The surface covered by the binder in this exercise is mostly a stretch of beta strands, bordered by loops and a short piece of helix. It belongs to a head-tail adaptor protein from Bacillota. Every structure and binding outcome here is a computed prediction, with no experimental affinity measurement behind it.

Target sequence: MFVANIVPGQGFQEIQIKTKSTAKSDAGRVVNEGYKLTTKTFWGIVAEASQREKEEWKQNQHPITHTVVQYGAGVKAKATDYLVLPDGRRFYVQGVDNAGSLNVSMLYYVEERFDIK

Starting binder, 71 residues: SISLEKAEKVYNATMYQIPPMGEMTEAKALKMDPEEREKVVREFREQAKRDRAKLHKMMEVARAAEAAANQ

Backbone model:
Amino acid sequence: MFVANIVPGQGFQEIQIKTKSTAKSDAGRVVNEGYKLTTKTFWGIVAEASQREKEEWKQNQHPITHTVVQYGAGVKAKATDYLVLPDGRRFYVQGVDNAGSLNVSMLYYVEERFDIK
Amino acid sequence: SISLEKAEKVYNATMYQIPPMGEMTEAKALKMDPEEREKVVREFREQAKRDRAKLHKMMEVARAAEAAANQ
């Protein structure tokens, strides 16, 4: 089949990456310009994190609410980025895992945030 | 190395889904030369086979590591 199919409740969504933007002032200091939407997207599946995953990450002081599995690994987000869904929901990246270093998929541990512009 | 729990999460999320075929749309497919279109679809299917093989290898590694840890 050459057209994408989506299994109900588990289909891939086109997810956008927002990252911190920095610039230098006229004095050469690094200035934080806030978050900017990059041109990079990936196809990902969002699922609620299990209770065990939530407790593990909370104990490390990096709370999560969801996990995101990326199809492929050609585009990579990093910790401190935001992942933005097509419906506008935003997820702060707490951790990243390159699925056994095979470069076949990325796994993001994320916290849904509501106050991010 | 990847834990079995993480490997299963990745595998279950990706193995049973048909991956997107890039920016290929039905409108673009209808405009392509049939032979060129068939080549693109074949290349996509071959890439999907390679990706599936990597996911199976990931699972083999994860299962072996779990088994070794439980000895």

Mutated residues always belong to the binder. Each variant is built on the best design so far, called the current lead, and compared with it.

What does K9S+A13E do to the starting design? Both positions lie in the first helix, and their contacts are unknown because the start cannot be placed reliably on the target.

Result: The pair is predicted to diminish binding. The variant has no reliable placement either, so contacts cannot explain the loss.

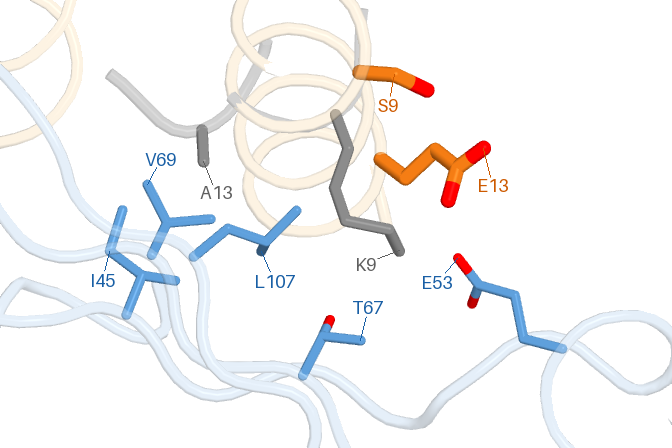
K9S+A13E near target I45, E53, T67 and V69, with old side chains gray, new ones orange and target residues blue. Here and below, any dashes link polar atoms that lie close in one sampled model; the description keeps to bonds found in a majority of the models.

How does Y16L+P20R+F44L fare? Y16 and P20 are in the first helix and F44 is in the second, all without known contacts.

Result: This is a large predicted gain and becomes the current lead. The binder now settles into place, with L16 against target I45, R20 against target F12, and L44 making no lasting target contact. Removing a proline may steady the first helix, though no mutation is isolated.

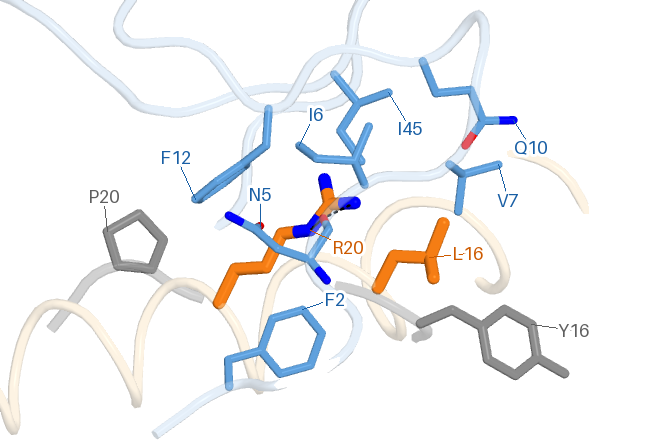
P20R and Y16L near target F12 and I45, with the old binder overlaid on the new pose.

What happens with I18M+K54N? I18 rests against target Y71. K54, in the second helix, touches target L102 and V104 and hydrogen-bonds to the L102 backbone.

Result: The variant is a far poorer predicted binder, with no dependable placement. Asparagine may be too short to reach that loop as lysine does.

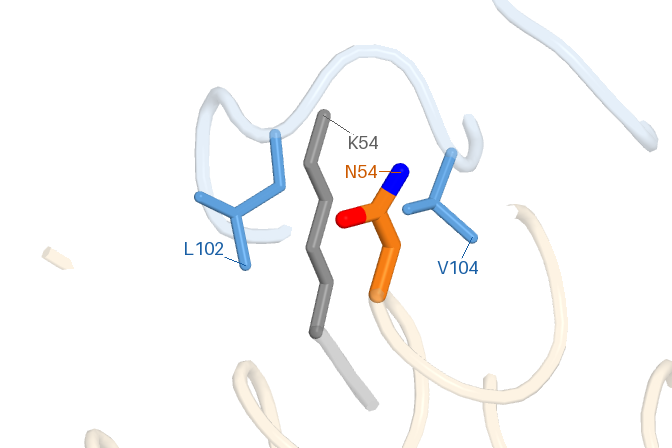
K54N beside target L102 and V104.

What follows from I2V+K9A? I2, in the opening loop, touches target A99. K9 forms a salt bridge with target E53 and hydrogen-bonds to target T67.

Result: Predicted binding falls sharply, and the model cannot position the binder. Alanine can make neither of lysine's polar interactions, a plausible cause.

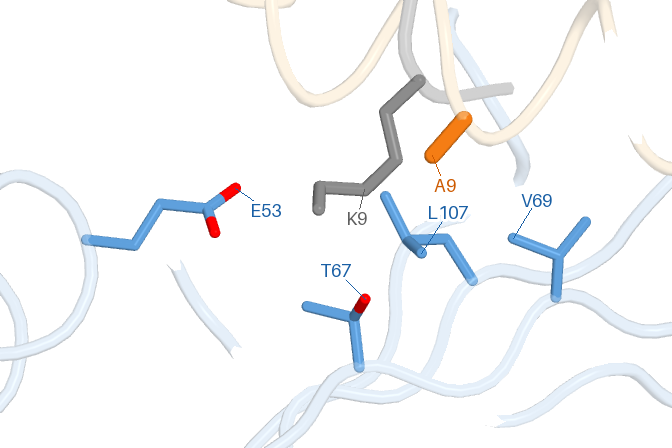
K9A near target E53 and T67.

How does I18V+K54F compare? Again, I18 contacts target Y71, and K54 reaches target L102 and V104.

Result: A large predicted loss follows, leaving the pose uncertain. Phenylalanine offers hydrophobic surface but no side-chain hydrogen bond, and valine shortens position 18. Either could contribute.

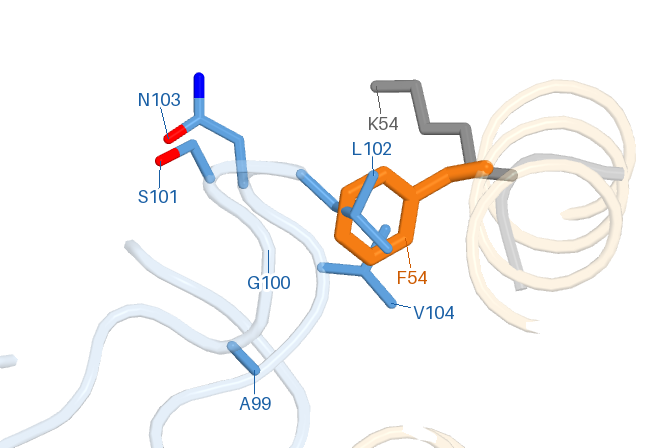
K54F near target L102 and V104, with the variant overlaid on the earlier pose.

What does Q17N+I18V+R20Q change? Q17 lies among target F12, G44, I45 and Y71, hydrogen-bonding to the backbone of V69 and Y71. I18 touches target Y71, and R20 target F12.

Result: The trio is predicted to be very harmful. The binder shifts: N17 hydrogen-bonds to the backbone of target G11 instead, Q20 also meets G11, and V18 loses contact. Binder K9, V10 and T14 lose interactions with target T67, L107 and S105, respectively. Glutamine's extra length may be needed to reach the strand backbone.

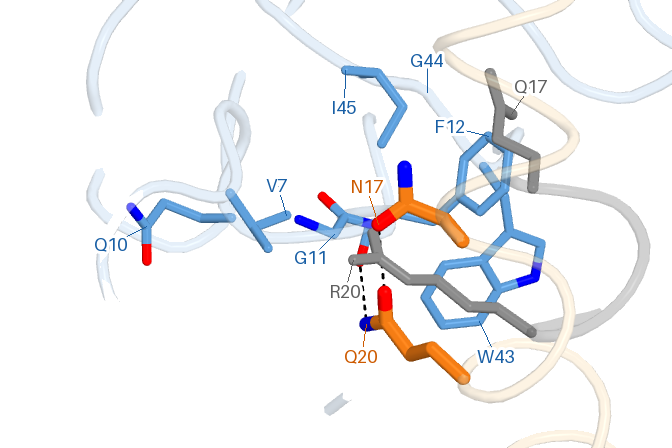
Q17N and R20Q near target G11, F12 and I45.

What comes of K9Q+L16E? K9 pairs with target E53 and T67, while L16 leans on target I45.

Result: These mutations are predicted to diminish binding greatly, and no trustworthy pose emerges. Glutamine cannot form the salt bridge, and glutamate probably suits the nonpolar I45 poorly.

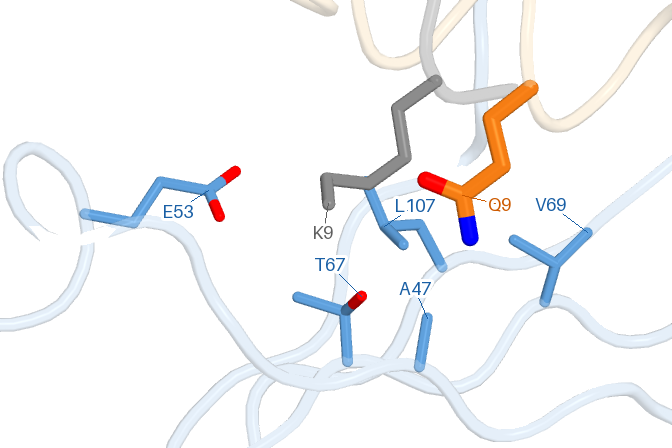
K9Q near target E53 and T67.

How does K9L+V10R+Q17W perform? K9 engages target E53 and T67, V10 sits against target A99 and L107, and Q17 bonds to the target backbone.

Result: This is a much poorer predicted binder whose placement is unresolved. Leucine removes a charge, arginine brings one to a hydrophobic patch, and tryptophan may crowd the glutamine's site.

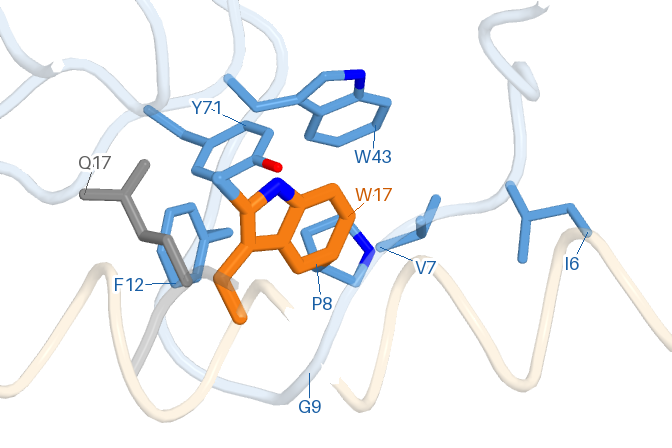
Q17W near target F12, W43 and Y71.

What is the effect of Q17P+M24I+L55E? Q17 bonds to the backbone of target V69 and Y71, M24 contacts target F12 and W43, and L55 meets target V104.

Result: The predicted loss is large, with no credible pose. Proline lacks the amide side chain and may bend the helix, while glutamate puts charge on a nonpolar contact.

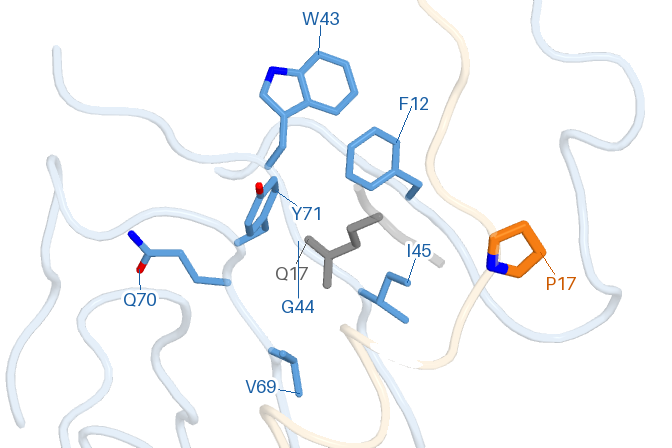
Q17P near target F12, V69 and Y71, with the variant overlaid on the earlier pose.

Where does P19Y+E23Q+L55G lead? P19 has no lasting target contact, E23 touches target F2, and L55 rests on target V104.

Result: The combination is predicted to be very harmful, and the binder cannot be placed with confidence. Glycine removes the side chain facing V104 and may loosen the second helix.

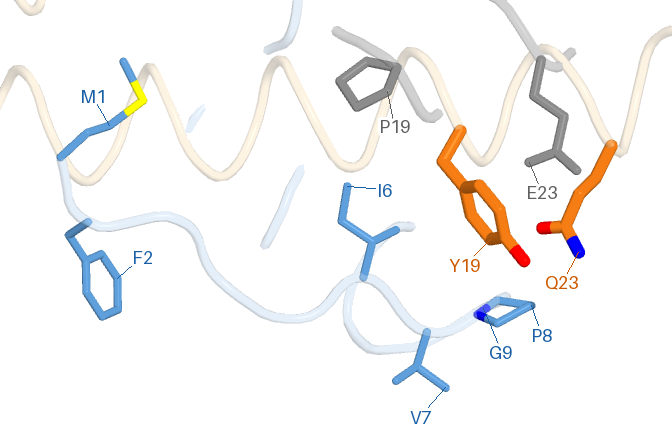
P19Y and E23Q near target F2, I6 and V7.

What about A13L+P19Y+E23Q? A13 touches target V69, P19 stays clear of the target, and E23 meets target F2.

Result: This set is predicted to be harmless, about level with the current lead, which stays. L13 reaches target I45 as well as V69, while Y19 and Q23 make no steady contact. Binder Q17 trades its backbone bond to target Y71 for one to G44, binder M21 leaves Y71, and binder K54 loses its hydrogen bond. Tolerance of P19Y+E23Q here points to L55G as the likely cause of the previous loss.

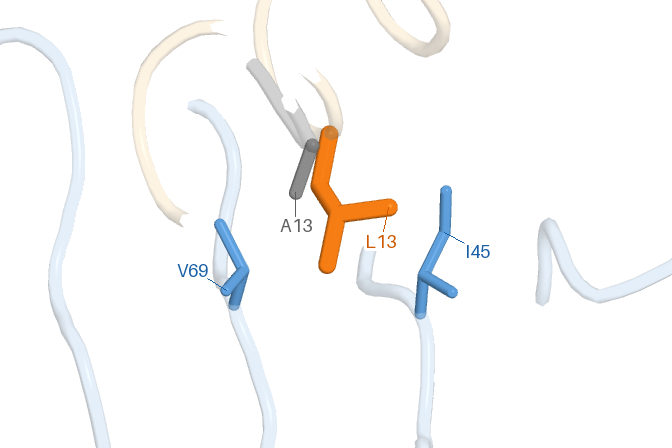
A13L beside target I45 and V69.

What does E5M+T14D bring? E5 hydrogen-bonds to target S50 and forms a salt bridge with target R52, though it lies near the like-charged E53. T14 touches target Y71 and hydrogen-bonds to target S105.

Result: Predicted binding drops steeply, and the pose becomes unreliable. Methionine cannot keep the salt bridge, and aspartate may be costly to bury beside Y71.

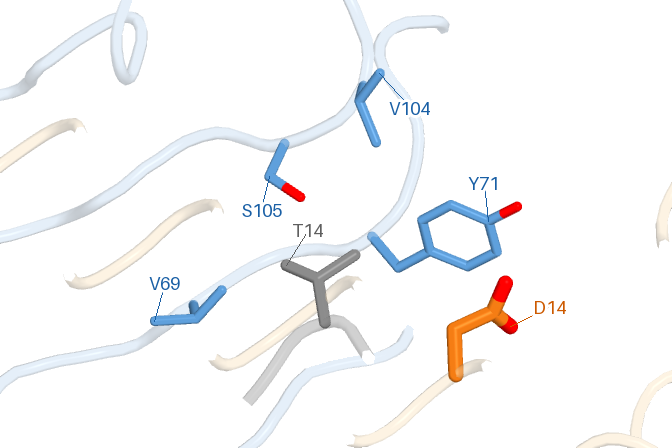
T14D near target Y71 and S105, with the variant overlaid on the earlier pose.

How does I2L+A13E+D51P turn out? I2 contacts target A99, and A13 target V69. D51 lies against target Y71 and V104, hydrogen-bonding to Y71.

Result: It is a large predicted loss, without a settled pose. Glutamate may clash with a nonpolar site that accepts alanine or leucine, and proline may disrupt the second helix.

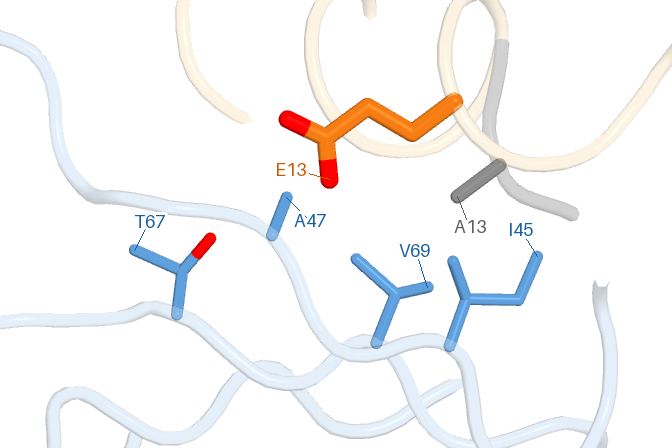
A13E near target I45 and V69.

What happens with A13G+R20Y+E23D? The old residues touch target V69, F12 and F2, respectively.

Result: The variant is a poorer predicted binder. G13 only grazes target I45 and V69, Y20 contacts target I6 and F12, and D23 loses contact. Binder I2 and T14 gain contacts with target G100 and S105, respectively. Weaker packing and helix stability at glycine may outweigh these additions.

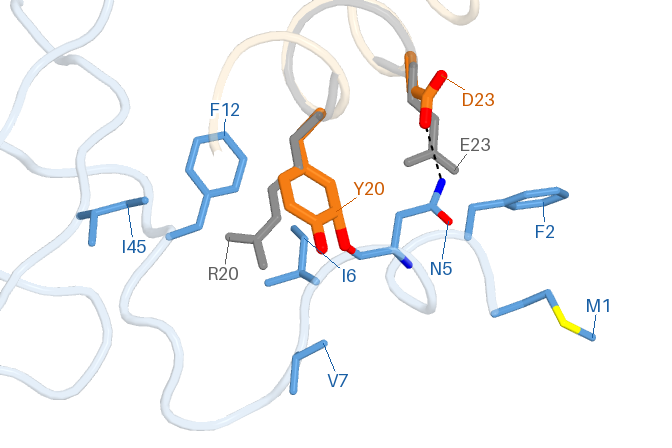
R20Y and E23D near target F2, I6 and F12.

How does L16Y+L30K compare? L16 lies against target I45, while L30 has no lasting target contact.

Result: The pair is predicted to boost binding and becomes the current lead. Y16 spans target F12 and I45, K30 stays off the target, and binder Q17 loses its contact with target G44. The broader aromatic contact may help, though L30K could contribute. Since Y16 is the starting residue, the earlier large gain probably comes from P20R, F44L or both.

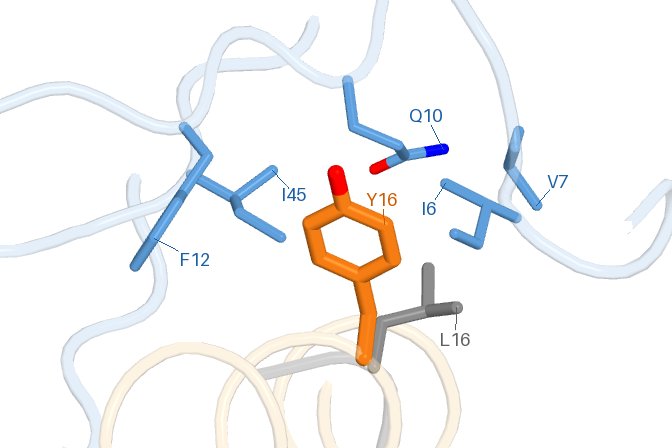
L16Y beside target F12 and I45.

What does E5R+K6A+K9R do? E5 forms a salt bridge with target R52, K6 with target D97, and K9 with target E53. K6 also touches target L107.

Result: The change is predicted to be very harmful, and the binder's position becomes uncertain. R5 could repel target R52, and A6 cannot pair with D97. R9 keeps its charge, so its own effect is unclear.

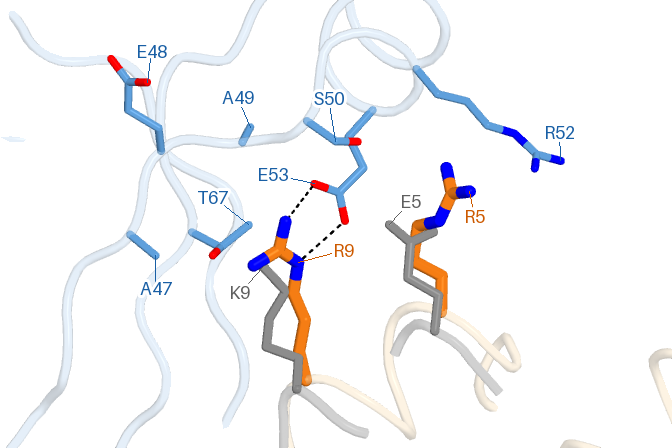
K9R and E5R near target S50, R52, E53 and T67.

The best design overall is the L16Y+L30K variant. It differs from the start by P20R+L30K+F44L and is a far better predicted binder, with a confidently modelled interface.

Its sequence: SISLEKAEKVYNATMYQIPRMGEMTEAKAKKMDPEEREKVVRELREQAKRDRAKLHKMMEVARAAEAAANQ

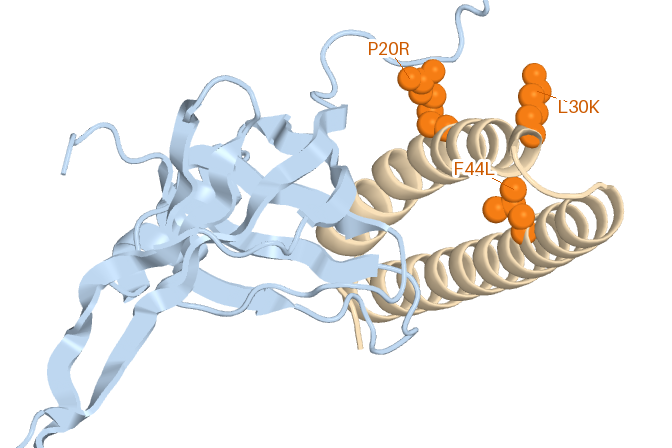
The final complex, with the target pale blue, the binder pale orange and side chains that differ from the start as orange spheres.

The predictions favor a first helix that matches the target's charges: binder E5 with target R52, K6 with D97, and K9 with E53. Next they favor nonpolar side chains, binder V10 against target A99 and L107, and alanine or leucine at 13 against I45 and V69. Binder T14 hydrogen-bonds to target S105, and Q17 has the reach to bond to the backbone of target V69 and Y71. Binder Y16, I18, R20, M21 and M24 cover the patch formed by target F12, W43, I45 and Y71. From the second helix, D51 bonds to target Y71 and K54 to the L102 backbone, while hydrophobic L55 and M58 meet target V104 and L102.

The predictions disfavor breaking those charge pairs, replacing Q17 or K54, putting charge on nonpolar contacts, and introducing proline or glycine at helical interface positions. Binder positions 19 and 23 appear more forgiving. Because every variant combines mutations, these preferences for individual positions remain inferences.